# Tuning a minibinder against the KBTBD6 BTB domain

The target was the BTB domain of human Kelch repeat and BTB domain-containing protein 6 (KBTBD6). Its binding site combined a hydrophobic surface, formed largely by helices, with an acidic edge and a loop offering backbone hydrogen bonds. A 92-residue minibinder covered it mainly with its first two helices.

Target sequence: CDVTIEVVTPGSGPGTGRLFPCNRNVLAAACPYFKSMFTGGMYESQQASVTMHDVDAESFEVLVDYCYTGRVSLSE

Starting binder: DRNKRILSQLVLFFVGTFKKGAKENPKLINPKDPTKLSDEGIEYLSPFIDIMVQYARRSKKLKKIVLEVLEEEAKKSKITKLLKDYVESLLN

Predicted complex (target, then binder):
């Protein structure tokens, strides 16, 4: 893994969220949102960690699982 | 229920990400028909659309959740209607 994405509950500070150790190439290949994040030349694009505030951890897990497998993980 | 909460939040994240993306890159909207996504818009949204469609095809319950969130967001934002319409076209 070459990036760790922290997903923080709204209203909580950095270091209090759930960590998703990921591969930049996997996320970027599957998802233009991540591709833009990692190739934009901005501060976040060069950091070993990124913090996200606008999604909850369980929902983000679905997106990460999709990026790695091409399939969705929730069951009825 | 837990699955409804998670899926609803995920669709809301997708809608928010599209709205921000379209603000920063108007090319996501078809320049000749502003009621439709461009090819670039479809490509940008492709994982989000695929996730929503996979859930909607898994059960009628999950389909209802996805479509109700999209419908509610489309009432608040005209560009969200473009995403809603495209997802519906894939399900019909």

Structures were modelled, and whether binding rose or fell was predicted by computation, never checked by experiment. Each round made substitutions in the baseline, the best design so far, and was compared with it.

## Round 1: I6G + D50Y

In helix 1, Ile6 rested against target Glu58 and Leu74; in helix 2, Asp50 hydrogen-bonded to target Tyr66. The pair was predicted to diminish binding and was dropped. Gly6 lost that packing, Tyr50 lost the hydrogen bond, and two salt bridges to target Glu58 disappeared. Either substitution could have been responsible.

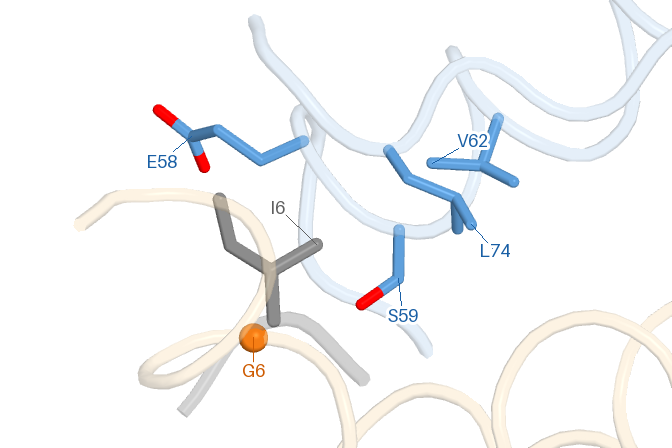
I6G beside target Glu58, Ser59, Val62 and Leu74, with the old side chain gray, the new residue orange and target residues blue. Dashes in these pictures mark polar contacts in a single prediction; the text follows the consensus of the predictions, so the two can differ.

## Round 2: G16K + K60S

Neither Gly16 in helix 1 nor Lys60 in helix 3 had a lasting target contact. These substitutions were predicted to boost binding slightly, and both entered the baseline. The new residues made no lasting contact either, though replacing glycine may have steadied helix 1.

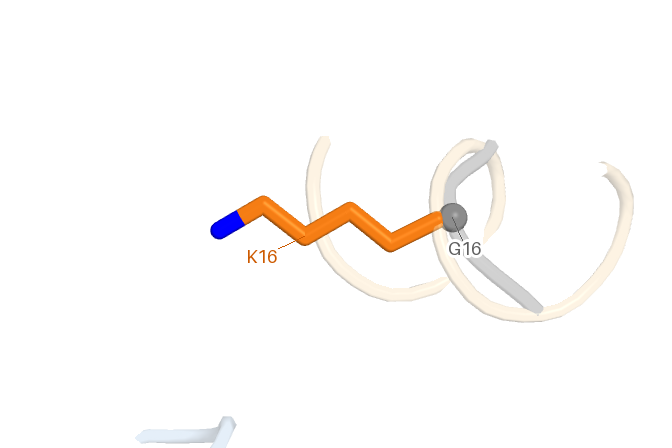
G16K, with no target residue near enough to draw.

## Round 3: F13L + F48L

Phe13 in helix 1 nestled among target Tyr33, Met52 and Val55, while Phe48 in helix 2 met target Cys31. Predicted binding hardly moved, so the baseline stood. Leu13 retained target Met52 and Val55, and Leu48 lost contact. Leucine apparently preserved enough hydrophobic packing at position 13.

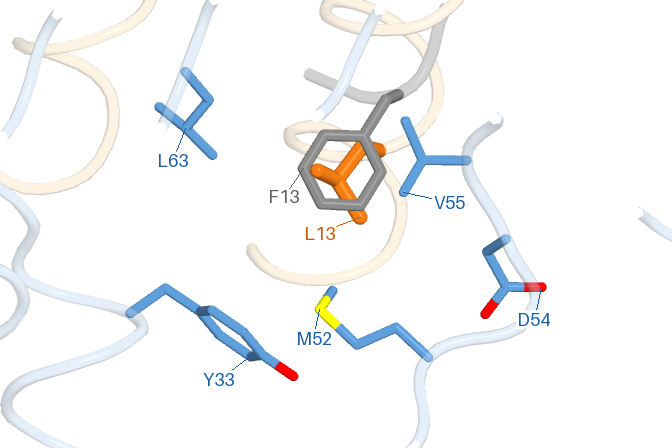
F13L among target Tyr33, Met52, Asp54, Val55 and Leu63.

## Round 4: Q9K + P47V

Gln9 in helix 1 grazed target Asp56 and Ser59; Pro47 in helix 2 lay against target Cys31, Pro32 and Tyr66. The pair left predicted binding about level and was not kept. Lys9 formed a salt bridge with target Asp56, but Val47 and binder Tyr44 lost target Pro32. Gain and loss may have cancelled.

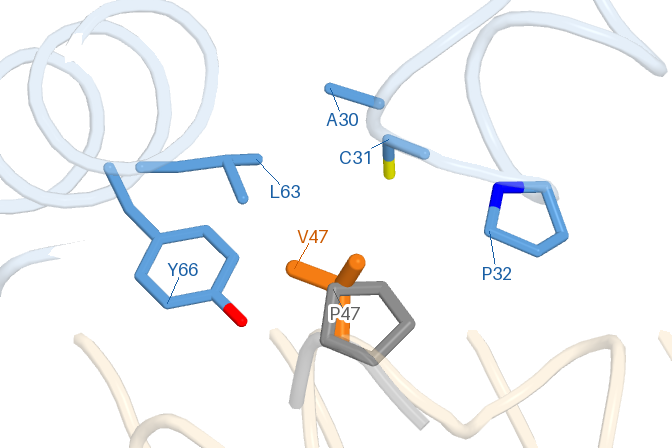
P47V near target Ala30, Cys31, Pro32, Leu63 and Tyr66.

## Round 5: F13I + R58I

Phe13 occupied its hydrophobic patch, and Arg58 in helix 2 hydrogen-bonded to the backbone of target Val72 and Leu74. Two isoleucines were predicted to diminish binding and were discarded. Ile13 traded target Met52 for Leu63, while Ile58, whose side chain cannot donate hydrogen bonds, only brushed the loop. Both changes plausibly cost something.

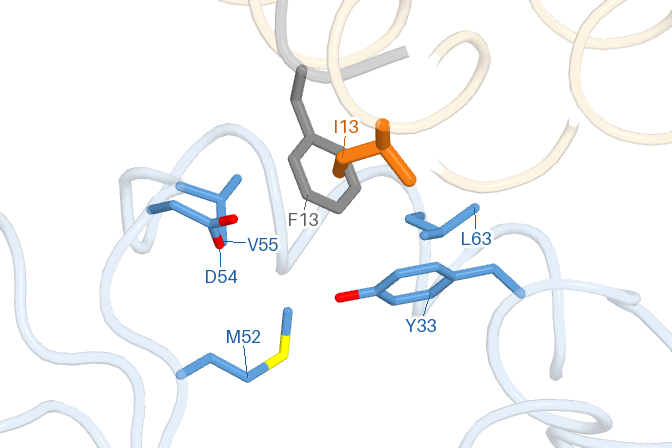
F13I with target Tyr33, Met52, Asp54, Val55 and Leu63.

## Round 6: I51D

Ile51 in helix 2 pressed against target Tyr66 and Val72. Aspartate was predicted to diminish binding sharply, so isoleucine stayed. Asp51 hydrogen-bonded to target Tyr66 but lost Val72, and the binder shifted on the target. One hydrogen bond probably could not repay the cost of stripping water from a charge in this hydrophobic spot.

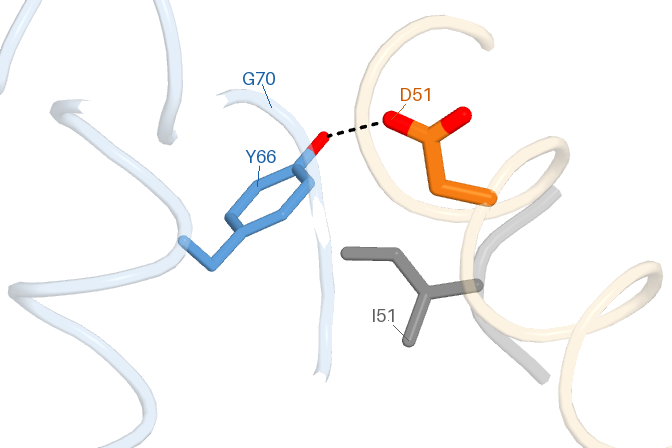
I51D near target Tyr66 and Gly70, with the old binder overlaid on the new pose.

## Round 7: K16G + A74G

Binder Lys16 and Ala74, the latter in helix 3, had no persistent target partners. Glycine at both was predicted to diminish binding, and the baseline held. Neither glycine engaged the target, so the penalty may have come from less stable helices.

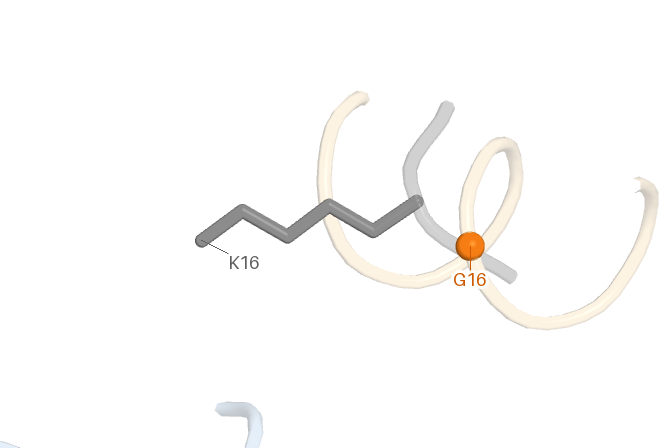
K16G, with no target residue close enough to show.

## Round 8: F13V

Phe13, which touched target Tyr33, Met52 and Val55, was changed alone. Valine was predicted to diminish binding and was not adopted. It no longer reached target Met52, and binder Leu10 lost target Ser59 and Val62. A short, beta-branched side chain probably filled the patch less well than phenylalanine or leucine.

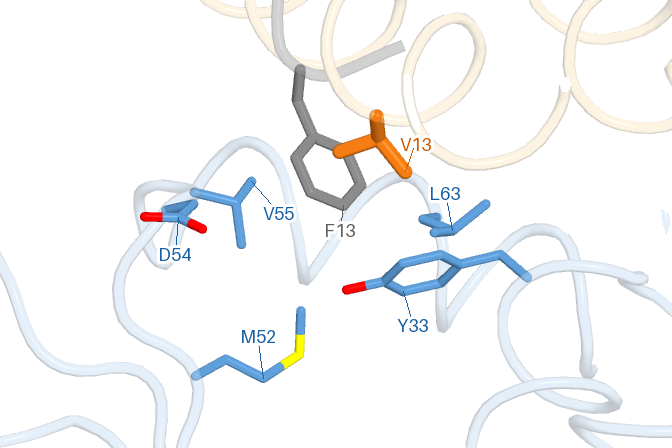
F13V facing target Tyr33, Met52, Asp54, Val55 and Leu63.

## Round 9: R58S + S59G + A74G

Arg58 held the backbone of target Val72 and Leu74, whereas binder Ser59, in a loop, and binder Ala74 lacked stable contacts. The trio was predicted to diminish binding and was set aside. Ser58 lost both hydrogen bonds, and Gly59 merely skimmed target Glu76. Losing arginine was a plausible cause, but so was glycine in helix 3.

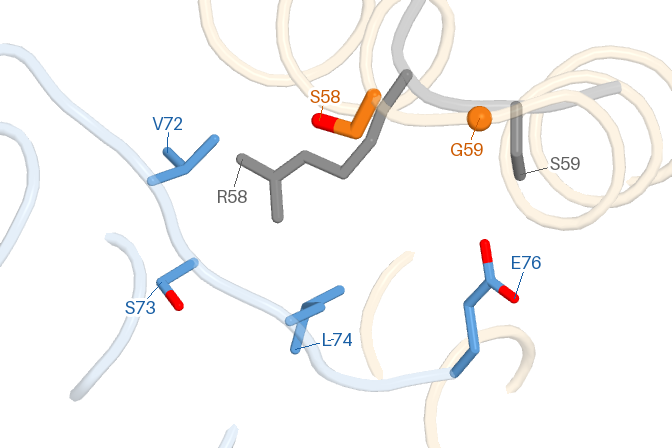
R58S + S59G beside target Val72, Ser73, Leu74 and Glu76.

## Round 10: T17I

Thr17 in helix 1 leaned on target Tyr33. Isoleucine was predicted to boost binding slightly and joined the baseline. Ile17 kept the same partner, probably offering the aromatic ring more nonpolar surface. Elsewhere, binder Leu7 gained contact with target Leu74.

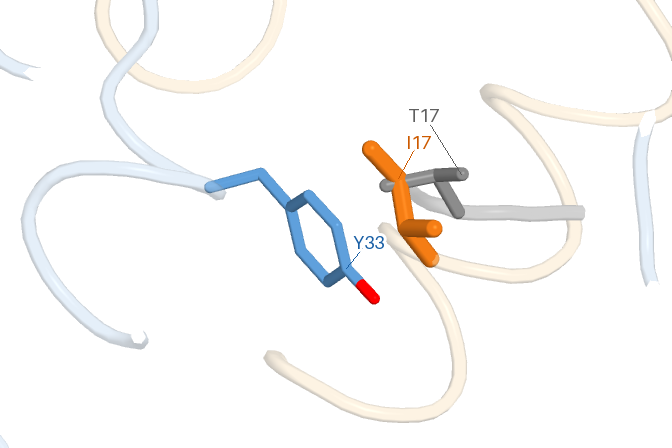
T17I next to target Tyr33.

## Round 11: Y44F + Q54W

In helix 2, Tyr44 touched target Pro32 and Tyr33, while Gln54 touched target Val72 and hydrogen-bonded to the backbone of target Gly70. The substitutions were predicted to diminish binding, and neither was kept. Phe44 preserved its contacts; Trp54 added target Leu74 but gave up the hydrogen bond. That made Q54W the likelier cause, though it was not tested alone.

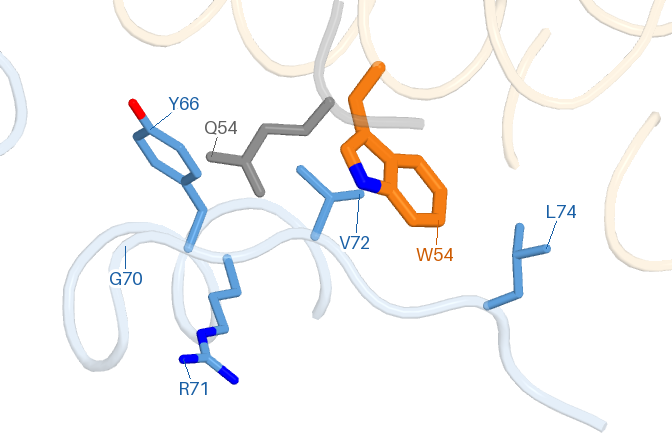
Q54W with target Tyr66, Gly70, Arg71, Val72 and Leu74.

## Round 12: K16G + L62G

In the current baseline, Lys16 formed a salt bridge with target Asp54, and Leu62 in helix 3 touched target Glu76. Predicted binding was essentially unchanged, and the baseline remained. Both glycines lost their contacts, suggesting that these interactions contributed little.

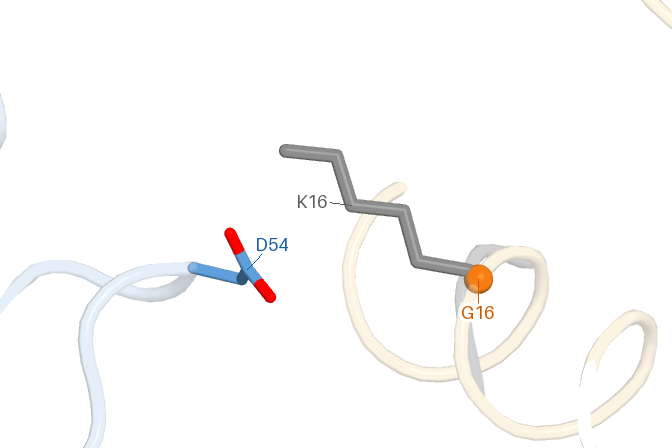
K16G near target Asp54.

## Round 13: K16Y + S46T

Lys16 paired with target Asp54, and Ser46 in helix 2 just reached target Pro32. This combination was predicted to diminish binding and was dropped. Tyr16 replaced the salt bridge with a hydrogen bond, Thr46 lost contact, and binder Ile6 lost packing against target Ser59 and Leu74. Given round 12, the missing salt bridge alone seemed an insufficient explanation.

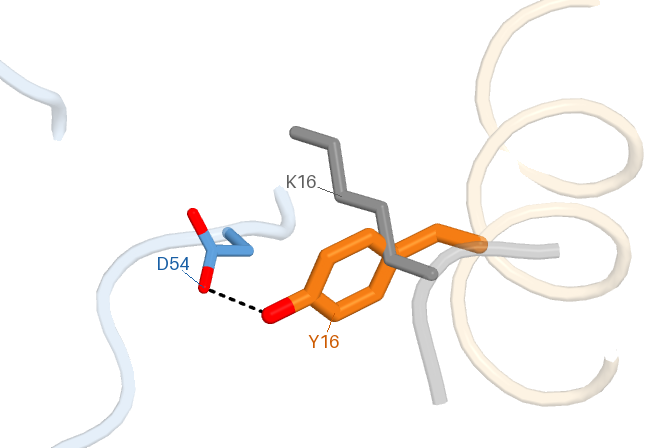
K16Y beside target Asp54.

## Round 14: Q9R

Gln9 lay at the fringe of target Asp56 and Ser59. Arginine made no appreciable difference to predicted binding and was not retained. It touched the same residues just as lightly, so positive charge near the acidic edge was apparently not enough.

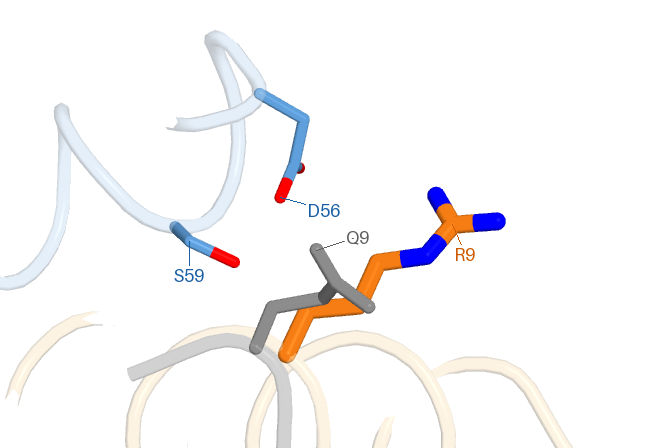
Q9R near target Asp56 and Ser59.

## Round 15: F14M + A22Q + S59G

Phe14 in helix 1 contacted target Leu63; binder Ala22, in the same helix, and binder Ser59 had no regular partners. Together the substitutions were predicted to boost binding, and all three were carried forward. None of the new residues held a target contact. Binder Phe13 picked up target Leu63, and binder Lys16 exchanged its salt bridge to target Asp54 for a backbone hydrogen bond. Helix 1 may have settled more favorably, but no single substitution could be credited.

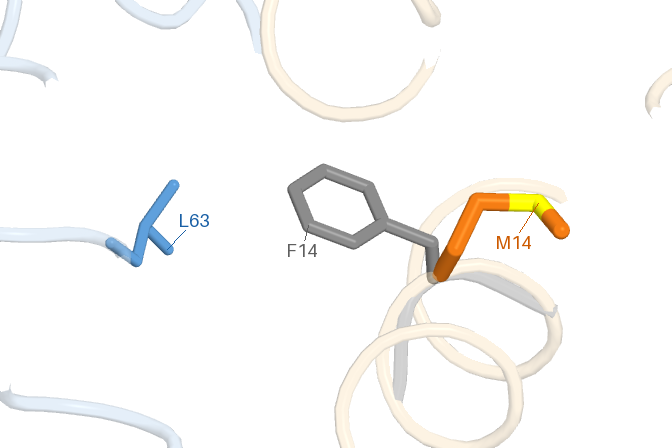
F14M near target Leu63.

## Round 16: L10H + I17V + D50M

Leu10 in helix 1 covered target Ser59 and Val62, Ile17 met target Tyr33, and Asp50 hydrogen-bonded to target Tyr66. The set was predicted to diminish binding and was discarded. His10 only grazed target Ser59, Val17 kept its partner, and Met50 packed without the hydrogen bond. Poorer packing at position 10 and the lost bond were both plausible causes.

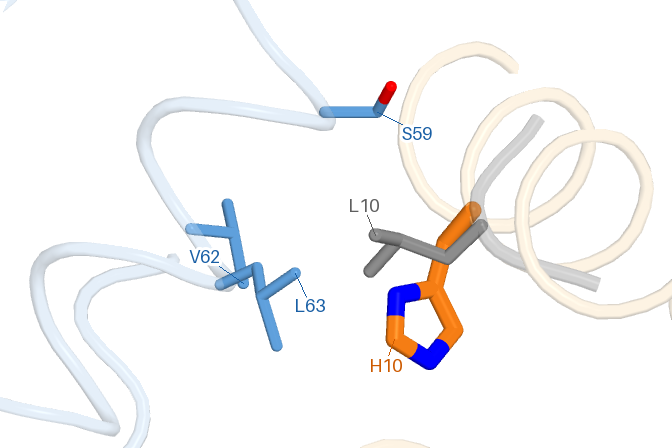
L10H facing target Ser59, Val62 and Leu63.

## Round 17: F13M + Q54W + Y55F

Phe13 now touched target Tyr33, Met52, Asp54, Val55 and Leu63. In helix 2, Gln54 and Tyr55 hydrogen-bonded to the backbone of target Gly70 and Ser75, respectively. Replacing all three was predicted to diminish binding, leaving the baseline in place. Met13 contacted target Val55, Ser59 and Phe60, leaving most of the old patch. Trp54 and Phe55 lay against the loop without those hydrogen bonds. Any of these losses could have mattered.

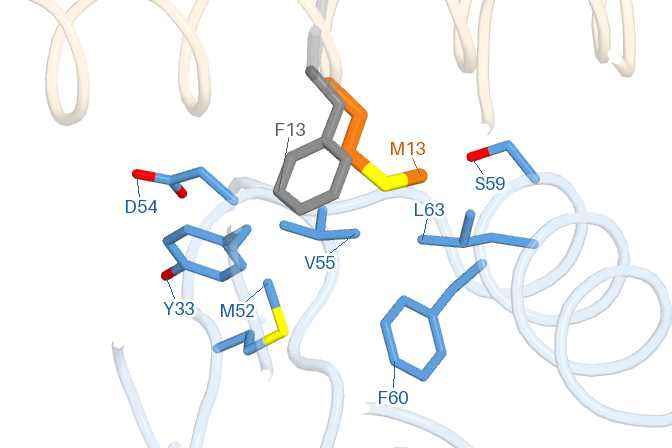
F13M among target Tyr33, Met52, Asp54, Val55, Ser59, Phe60 and Leu63.

## What this target wants from a binder

The best design came from round 15 and carried F14M + G16K + T17I + A22Q + S59G + K60S. Together, these were predicted to boost binding greatly over the start.

Final binder: DRNKRILSQLVLFMVKIFKKGQKENPKLINPKDPTKLSDEGIEYLSPFIDIMVQYARRGSKLKKIVLEVLEEEAKKSKITKLLKDYVESLLN

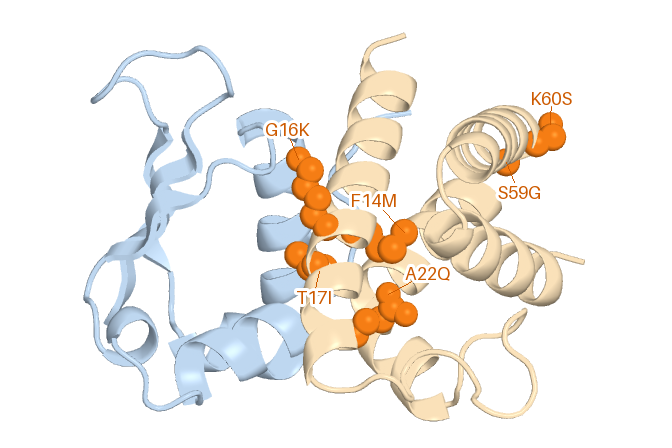
The final complex, with the target pale blue, the binder pale orange and side chains that differ from the start as orange spheres.

The predictions favored a hydrophobic center: binder Ile51 against target Tyr66 and Val72, and binder Phe13 in the patch around target Tyr33 and Met52, where leucine also seemed tolerated. Isoleucine slightly outdid threonine at binder position 17. Binder Ile6 and Leu10 appeared worth keeping too, though they were changed only in combinations.

Around that center, the predictions favored hydrogen-bonding side chains: binder Gln54, Tyr55 and Arg58 along the target's loop backbone, and binder Asp50 at target Tyr66. This evidence also came from combined substitutions. Positive charge at binder positions 9 and 16 seemed to matter less.

The modelled results argued most strongly against aspartate at binder position 51, and also against valine at 13 and against trading those hydrogen bonds for nonpolar bulk. Glycine depended on its location: it was tolerated at binder positions 16, 59 and 62, but every design with it at 6 or 74 was predicted to bind less well.